Shaping a minibinder for a DUF924 domain-containing protein

Target, a DUF924 domain-containing protein from Pseudomonadota (possibly one domain of it): MFSVMPLVHAEGPGHRERLERVVALAERIAREVPEPLRPLHEFSAGQARGHLDVITRFGRFPHRNPILGRASTPEEEAYLAKGDFVHQRRMP

Starting binder, 91 residues: MSKKKMSLEEAYERAEEVLKENGYSPKVSKAFRDMLMNINGDLKKYFEFKEAFVKEFKAEGKDEDDAQFEASLAIESALVMLLADYLEEEQ

A model of the two together, with the target as the first chain:
């Protein structure tokens, strides 16, 4: 198992801090790769920042509430109703 | 073992090994590595590859949203983790 993969998926204590480390790495990678690769890695860093934002706001991934059998808060319901999910972003 | 600089190509080559270690078939793992080596920053090709992952996750029983989520996290995590040694990071 990758040392980083559980950091991104595992909700619970420390999740925000782990994602902060992932974001820092992703941003460095985007700055340091050769120019032809930069759009890919800038997109990846943007995705990591997006996931961090969700966890910072809610402490969990609200789109998973139904599948995990957990109730959504009113704030999470508003977020879900908008439907603007990081993981569903399309090519810019 | 001392930390060594890793070329970007070596980091991408590790993608194949890592995916195999996480239960992906050799064919899928090679396709992921080949995508990284050949897309050269092309986001259109990246999204085409992501759709292939989505198809595999849906074949395993995930719904569309969950397949998109798992594909997104798997690919994004692999990009960061595989390139961590490419960075000469200080502690």
């Amino acid at each position: 198992m990758f040392s980083v993969m559980p950091l991104v998926h595992a909700e619970g204590p420390g999740h925000r801090e782990r994602l902060e480390r992932v974001v820092a790495l992703a941003e460095r990678i985007a700055r340091e790769v050769p120019e032809p690769l930069r759009p890919l890695h800038e997109f990846s860093a943007g995705q990591a920042r997006g996931h961090l934002d969700v966890i910072t706001r809610f402490g969990r991934f609200p789109h998973r509430n139904p599948i995990l059998g957990r109730a959504s808060t009113p704030e999470e319901e508003a977020y879900l109703a908008k439907g603007d999910f990081v993981h569903q972003r399309r090519m810019p | 073992m001392s930390k060594k600089k890793m070329s970007l190509e070596e980091a991408y080559e590790r993608a194949e090994e890592v995916l195999k270690e996480n239960g992906y078939s050799p064919k899928v793992s090679k396709a992921f590595r080949d995508m990284l080596m050949n897309i050269n920053g092309d986001l259109k090709k990246y999204f085409e590859f992501k759709e292939a992952f989505v198809k595999e996750f849906k074949a395993e029983g995930k719904d569309e949203d969950d397949a998109q989520f798992e594909a997104s996290l798997a690919i994004e995590s692999a990009l960061v983790m595989l390139l961590a040694d490419y960075l000469e990071e200080e502690q």

The target's site is mostly helical. It offers nonpolar side chains such as Leu25, Ile29, Leu40 and Phe43, polar ones such as Gln47, His51 and His87, and loop residues near both ends of the chain. The binder meets it mainly through helices 3 and 4.

Nothing here was measured in a lab: the structures and the verdict on every change are computer predictions. Each variant is compared with the template, the best design up to that point, and only a predicted gain is carried forward. Residues belong to the binder unless marked as the target's.

Problem: What comes of valine in place of Ile39 and methionine in place of Leu73?

Solution: A predicted gain, and both changes enter the template. Val39 gives up steady contact with target Leu40. Met73, in helix 4, keeps leucine's packing against target Val8 and His9 and also reaches His51. Its longer, flexible chain may explain the gain, though neither change is tested alone.

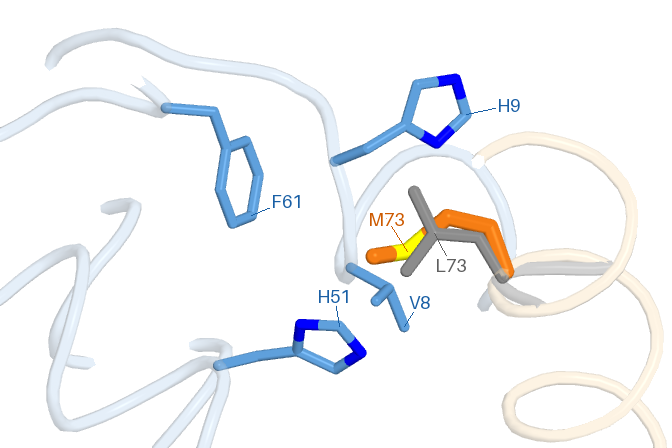
Methionine (orange) in place of Leu73 (gray), with target Val8, His9, His51 and Phe61 (blue). In every panel, a dashed line is a polar contact in that particular model; the text goes by what most predictions agree on, which may be fewer bonds.

Problem: How does the design fare with alanine in place of both Lys50 and Glu70?

Solution: The result is a predicted loss. Lys50, in helix 3, hydrogen-bonds to the backbone of target His87, while Glu70 grazes target His9. Neither alanine holds a steady contact, and Glu76 also loses its hydrogen bond to target Gln47. The methyl groups are probably too short to reach.

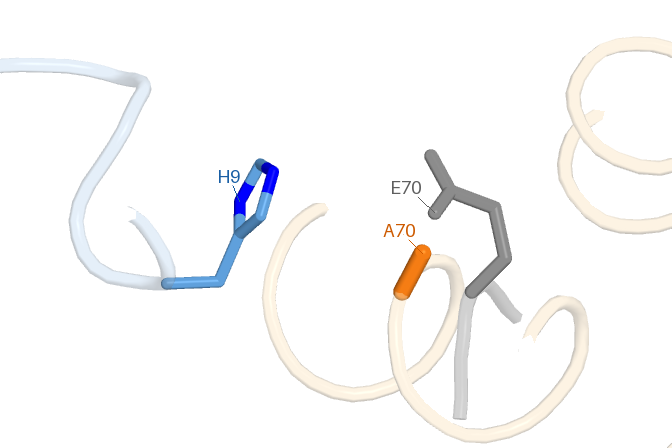
Alanine in place of Glu70, with target His9.

Problem: What follows from glutamate in place of Phe47 and histidine in place of Leu79?

Solution: This pair brings a predicted loss. Phe47, in helix 3, lies against target Phe43, Arg90 and Met91, whereas glutamate offers only a salt bridge to that arginine. His79 leaves target Leu40 to touch His41 and hydrogen-bond to Ser44. The new polar bonds apparently fail to repay the lost nonpolar packing.

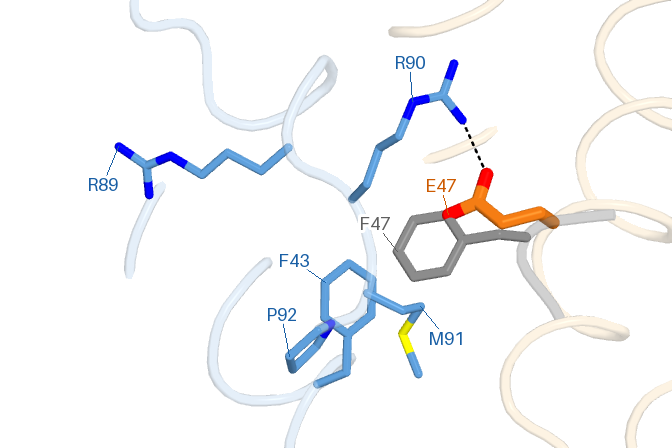
Glutamate in place of Phe47, with target Phe43, Arg90 and Met91.

Problem: What about serine in place of Met73, aspartate in place of Glu76 and isoleucine in place of Leu79?

Solution: These helix 4 changes give a predicted loss. Ser73 hydrogen-bonds to target His9 but lets go of Val8 and His51. Asp76, a carbon shorter than glutamate, loses the hydrogen bonds to target Gln47 and His51, and Ile79 no longer rests on target Leu40. Reduced reach is a plausible cause.

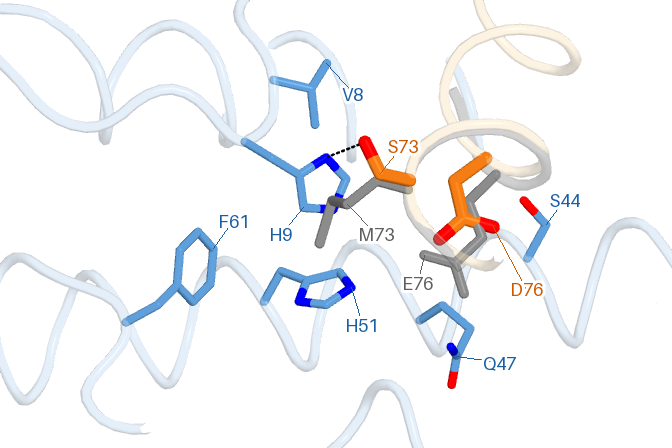
Serine in place of Met73 and aspartate in place of Glu76, with target Val8, His9, Gln47 and His51.

Problem: How do phenylalanine in place of Tyr46, leucine in place of Ser77 and tyrosine in place of Asp85 turn out?

Solution: The predicted loss is large, with no reliable placement of the binder. In the template, Tyr46 meets target Leu40 and Phe43, Ser77 meets target Met5, and Asp85 brushes target Met1. Extra bulk at 77 might crowd the interface, but no culprit can be identified.

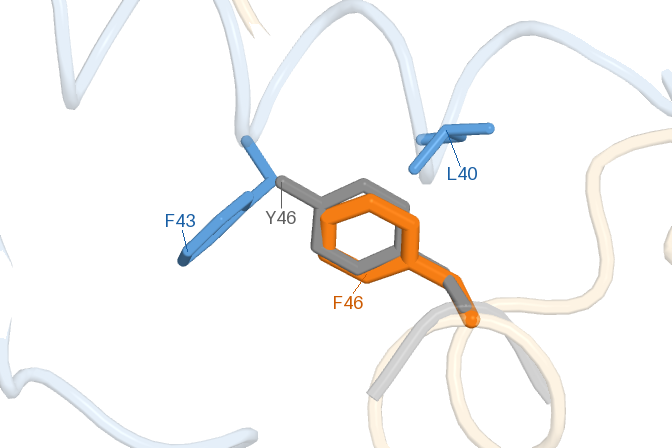
Phenylalanine in place of Tyr46, with target Leu40 and Phe43.

Problem: What is the effect of tyrosine in place of Gly41 and valine in place of Asp85?

Solution: Together they produce a predicted loss. Gly41, in a loop, skims target Pro36, Leu37, Pro39 and Leu40. Tyrosine settles against that leucine at 37, while Val85 has no steady partner. The contacts do not explain the loss, although the loop may need glycine's backbone freedom.

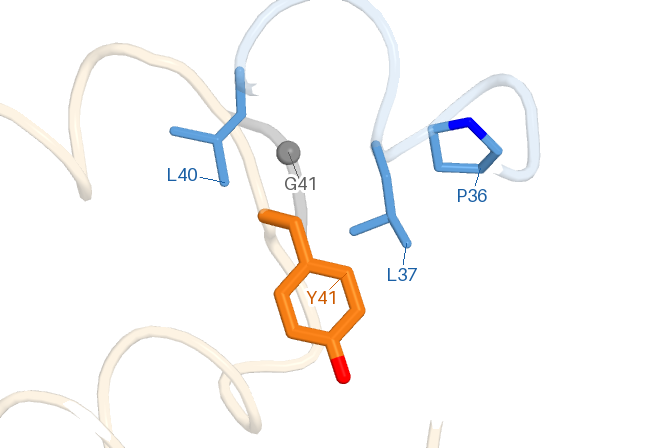
Tyrosine in place of Gly41, with target Pro36, Leu37 and Leu40.

Problem: What happens with arginine in place of Val18 and phenylalanine in place of Leu43?

Solution: A predicted loss results. Position 18, in helix 1, has no steady target contact either way. The ring at 43 keeps target Leu40 and Phe43 and trades Pro92 for Pro39 and Met91. Elsewhere, contacts both form and break, leaving the cause unclear.

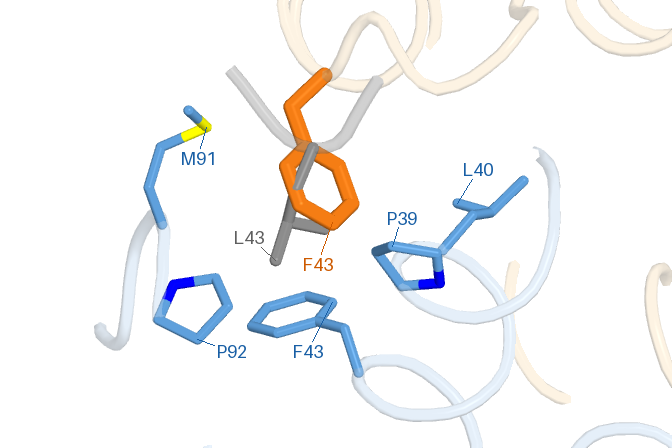
Phenylalanine in place of Leu43, with target Pro39, Leu40, Phe43, Met91 and Pro92.

Problem: Where do leucine in place of Phe47, lysine in place of Met73 and phenylalanine in place of Ala78 lead?

Solution: They lead to a large predicted loss and no trustworthy model of the complex. The variant removes the ring against target Phe43, puts a charge where methionine meets target Val8, and adds bulk near target Met5. Any of these could be responsible.

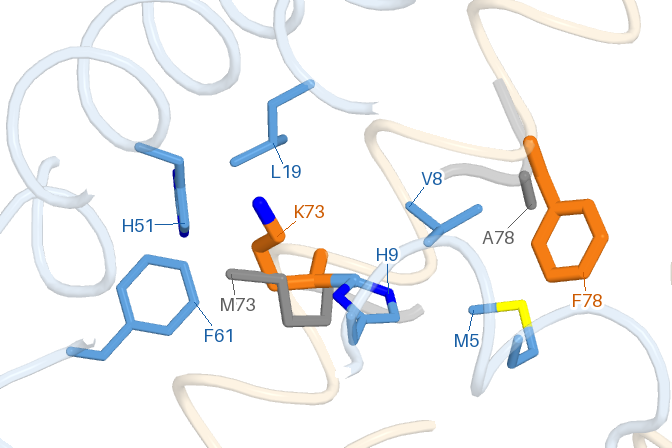
Lysine in place of Met73 and phenylalanine in place of Ala78, with target Met5, Val8, His9 and His51.

Problem: What does methionine do in place of both Glu76 and Leu87?

Solution: The prediction is essentially unchanged, so the template stays. Met76 exchanges hydrogen bonds to target Gln47 and His51 for packing against Val8, Ala48 and His51. Met87, in the closing loop, keeps target Arg28 and Ile29 but not Glu32. Nonpolar contact at 76 may substitute for polar bonding, helped perhaps by a new hydrogen bond from Ser72 to target Gln47.

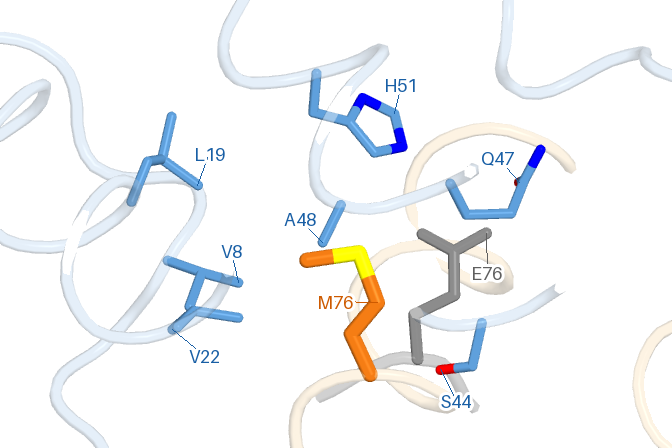
Methionine in place of Glu76, with target Val8, Gln47, Ala48 and His51.

Problem: How do phenylalanine in place of Ala78, isoleucine in place of Val80 and aspartate in place of Leu87 perform?

Solution: The outcome is a predicted loss. Phe78 reaches target Val4, and Ile80 adds target Val22 to Leu25 and Ala26. Asp87, however, drops leucine's packing on target Arg28, Ile29 and Glu32. A short acid probably suits that isoleucine and glutamate poorly, though its share is not isolated.

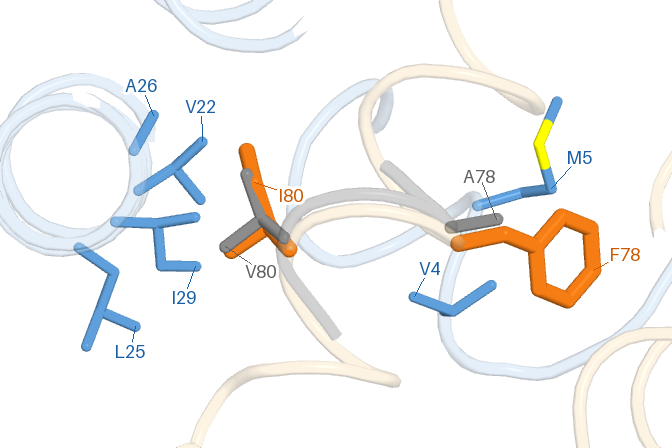
Isoleucine in place of Val80 and phenylalanine in place of Ala78, with target Val4, Val22, Leu25 and Ala26.

Problem: What comes of arginine in place of Phe47 and tyrosine in place of Leu87?

Solution: There is a predicted loss. Tyr87 retains leucine's partners and adds a backbone hydrogen bond with target Arg28. Arg47 merely grazes target Met91 and Pro92, and Leu43 slips off target Phe43. The missing ring at 47 is the likelier cause.

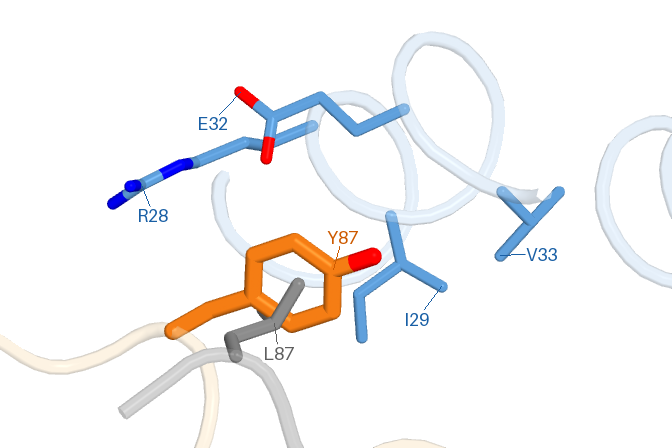
Tyrosine in place of Leu87, with target Arg28, Ile29 and Glu32.

Problem: What does isoleucine in place of Phe47 do?

Solution: It causes a large predicted loss, and the binder cannot be placed with confidence. Since this change stands alone, nonpolar character seems insufficient here. Target Phe43, Arg90 and Met91 appear to favor a broad, flat ring, consistent with the losses in every variant lacking Phe47.

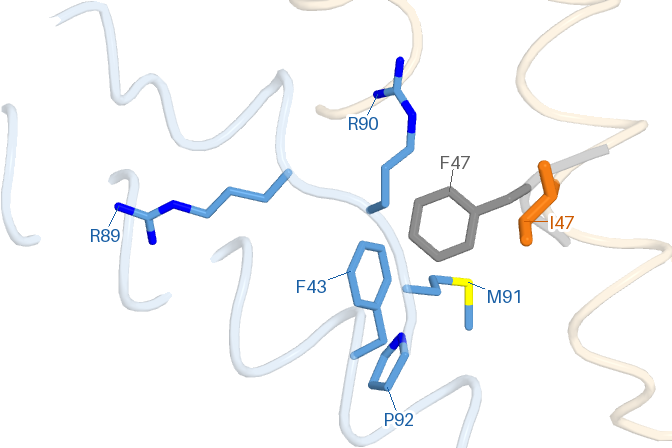
Isoleucine in place of Phe47, with target Phe43, Arg90 and Met91.

Problem: How does arginine in place of Leu83 fare?

Solution: This helix 4 change is a predicted loss. Leucine touches target Ile29 and His41; arginine keeps Ile29, adds Ala26 and hydrogen-bonds to Ser44. Meanwhile Glu76 loses its hydrogen bonds to target Gln47 and His51. A long, charged side chain in this largely nonpolar spot may disturb its neighbors.

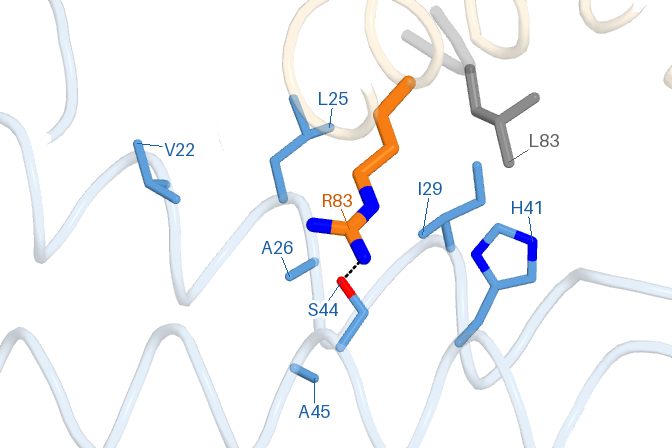
Arginine in place of Leu83, with target Ala26, Ile29, His41 and Ser44.

Problem: What follows from phenylalanine in place of Leu8?

Solution: A predicted gain makes this the new template. From helix 1, leucine touches target Pro34 and Leu37, whereas the ring spreads over target Glu32, Val33 and Pro34. Its flat face probably covers this edge of the site better.

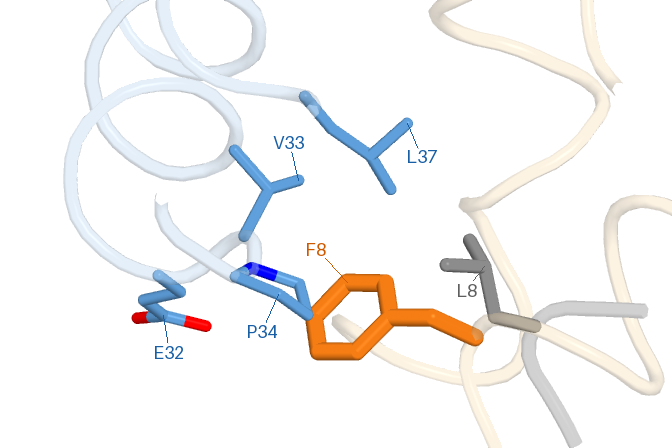
Phenylalanine in place of Leu8, with target Glu32, Val33, Pro34 and Leu37.

Problem: What about isoleucine in place of Phe53 and methionine in place of Glu70?

Solution: The pair earns a predicted gain and joins the template. Position 53, in helix 3, has no steady target contact before or after. Met70 replaces a hydrogen bond to target His9 with packing on Pro6 and His9, while Phe69 and Ser72 newly engage target His51. Better nonpolar coverage may help, but Ile53 could also contribute through the fold.

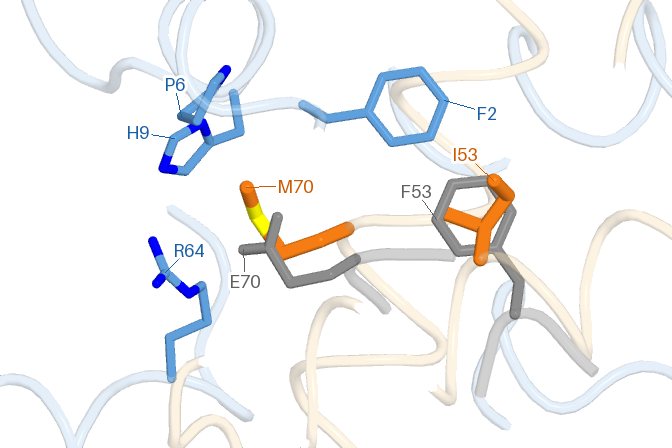
Methionine in place of Glu70 and isoleucine in place of Phe53, with target Pro6 and His9.

Problem: What is the effect of lysine in place of both Arg14 and Gln68, with glycine in place of Ala78?

Solution: A predicted gain carries all three into the template. Positions 14 and 78 lack steady target contacts, and 68 only brushes target His87, before and after. Their own contacts therefore explain little. The effect may be indirect, since Tyr12 now packs against target His41 and Ser72 against target His87.

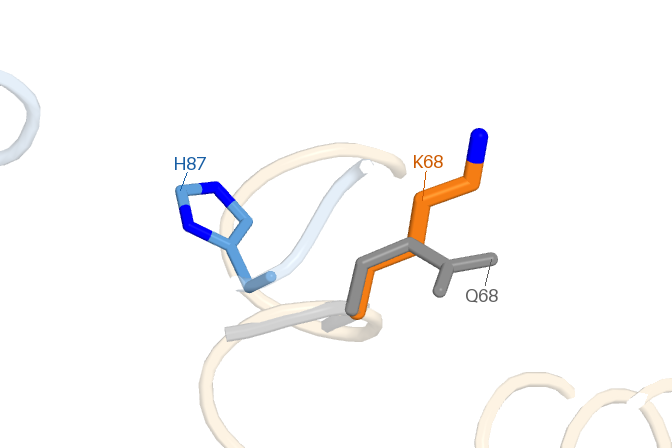
Lysine in place of Gln68, with target His87.

Problem: How do methionine in place of Leu43, tyrosine in place of Phe69 and glutamate in place of Asp85 turn out?

Solution: With no clear predicted gain or loss, the template stands. Met43 adds target Leu40 to Pro39, Phe43 and Met91. Tyr69 keeps target Phe61, His63, Arg64 and His87 but releases His9 and His51, and Glu85 has no steady contact. These conservative changes may be individually tolerated or may offset each other.

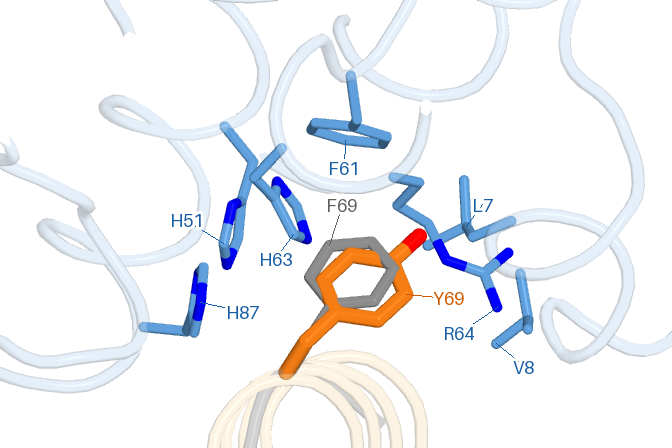
Tyrosine in place of Phe69, with target His51, Phe61, His63, Arg64 and His87.

Problem: What happens with glycine in place of Phe69?

Solution: The change gives a predicted loss. The ring, on helix 4, nestles among target His9, His51, Phe61, His63, Arg64 and His87, while glycine scarcely reaches even the last. Asp66 also loses target Ile67. Emptying this aromatic-rich pocket likely accounts for the result.

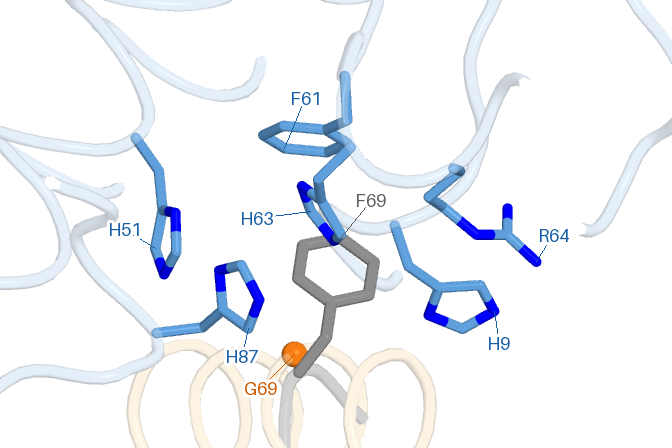
Glycine in place of Phe69, with target His9, His51, Phe61, His63, Arg64 and His87.

The best design carries Phe8, Lys14, Val39, Ile53, Lys68, Met70, Met73 and Gly78. It shows a large predicted gain over the start, and its interface is modelled with confidence.

Final binder: MSKKKMSFEEAYEKAEEVLKENGYSPKVSKAFRDMLMNVNGDLKKYFEFKEAIVKEFKAEGKDEDDAKFMASMAIESGLVMLLADYLEEEQ

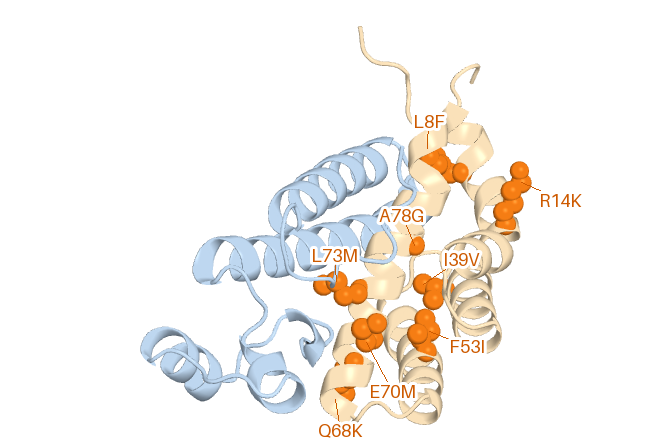
The final complex, with the target pale blue, the binder pale orange and side chains that differ from the start as orange spheres.

The predictions favor aromatic rings at three binder positions, each supported by a single change: 47 against target Phe43, Arg90 and Met91; 69 in the pocket around target Phe61 and His63; and 8 over target Glu32 to Pro34. With less certainty, they favor methionine at 70 and 73, beside target His9. Leucine suits 83 and 87 near target Ile29, and 76 seems to need enough length to reach target His51, whether as glutamate or methionine.

The final model also retains Leu43 and Tyr46 against target Phe43, Val80 against target Leu25 and Ala26, hydrogen bonds from Asp65 to target His87 and Gln88, and a salt bridge from Asp66 to target Arg64. The predictions argue against removing the ring at 47 or 69, shortening side chains that bridge to the target, and trading nonpolar packing for a charge, even when that charge finds a partner.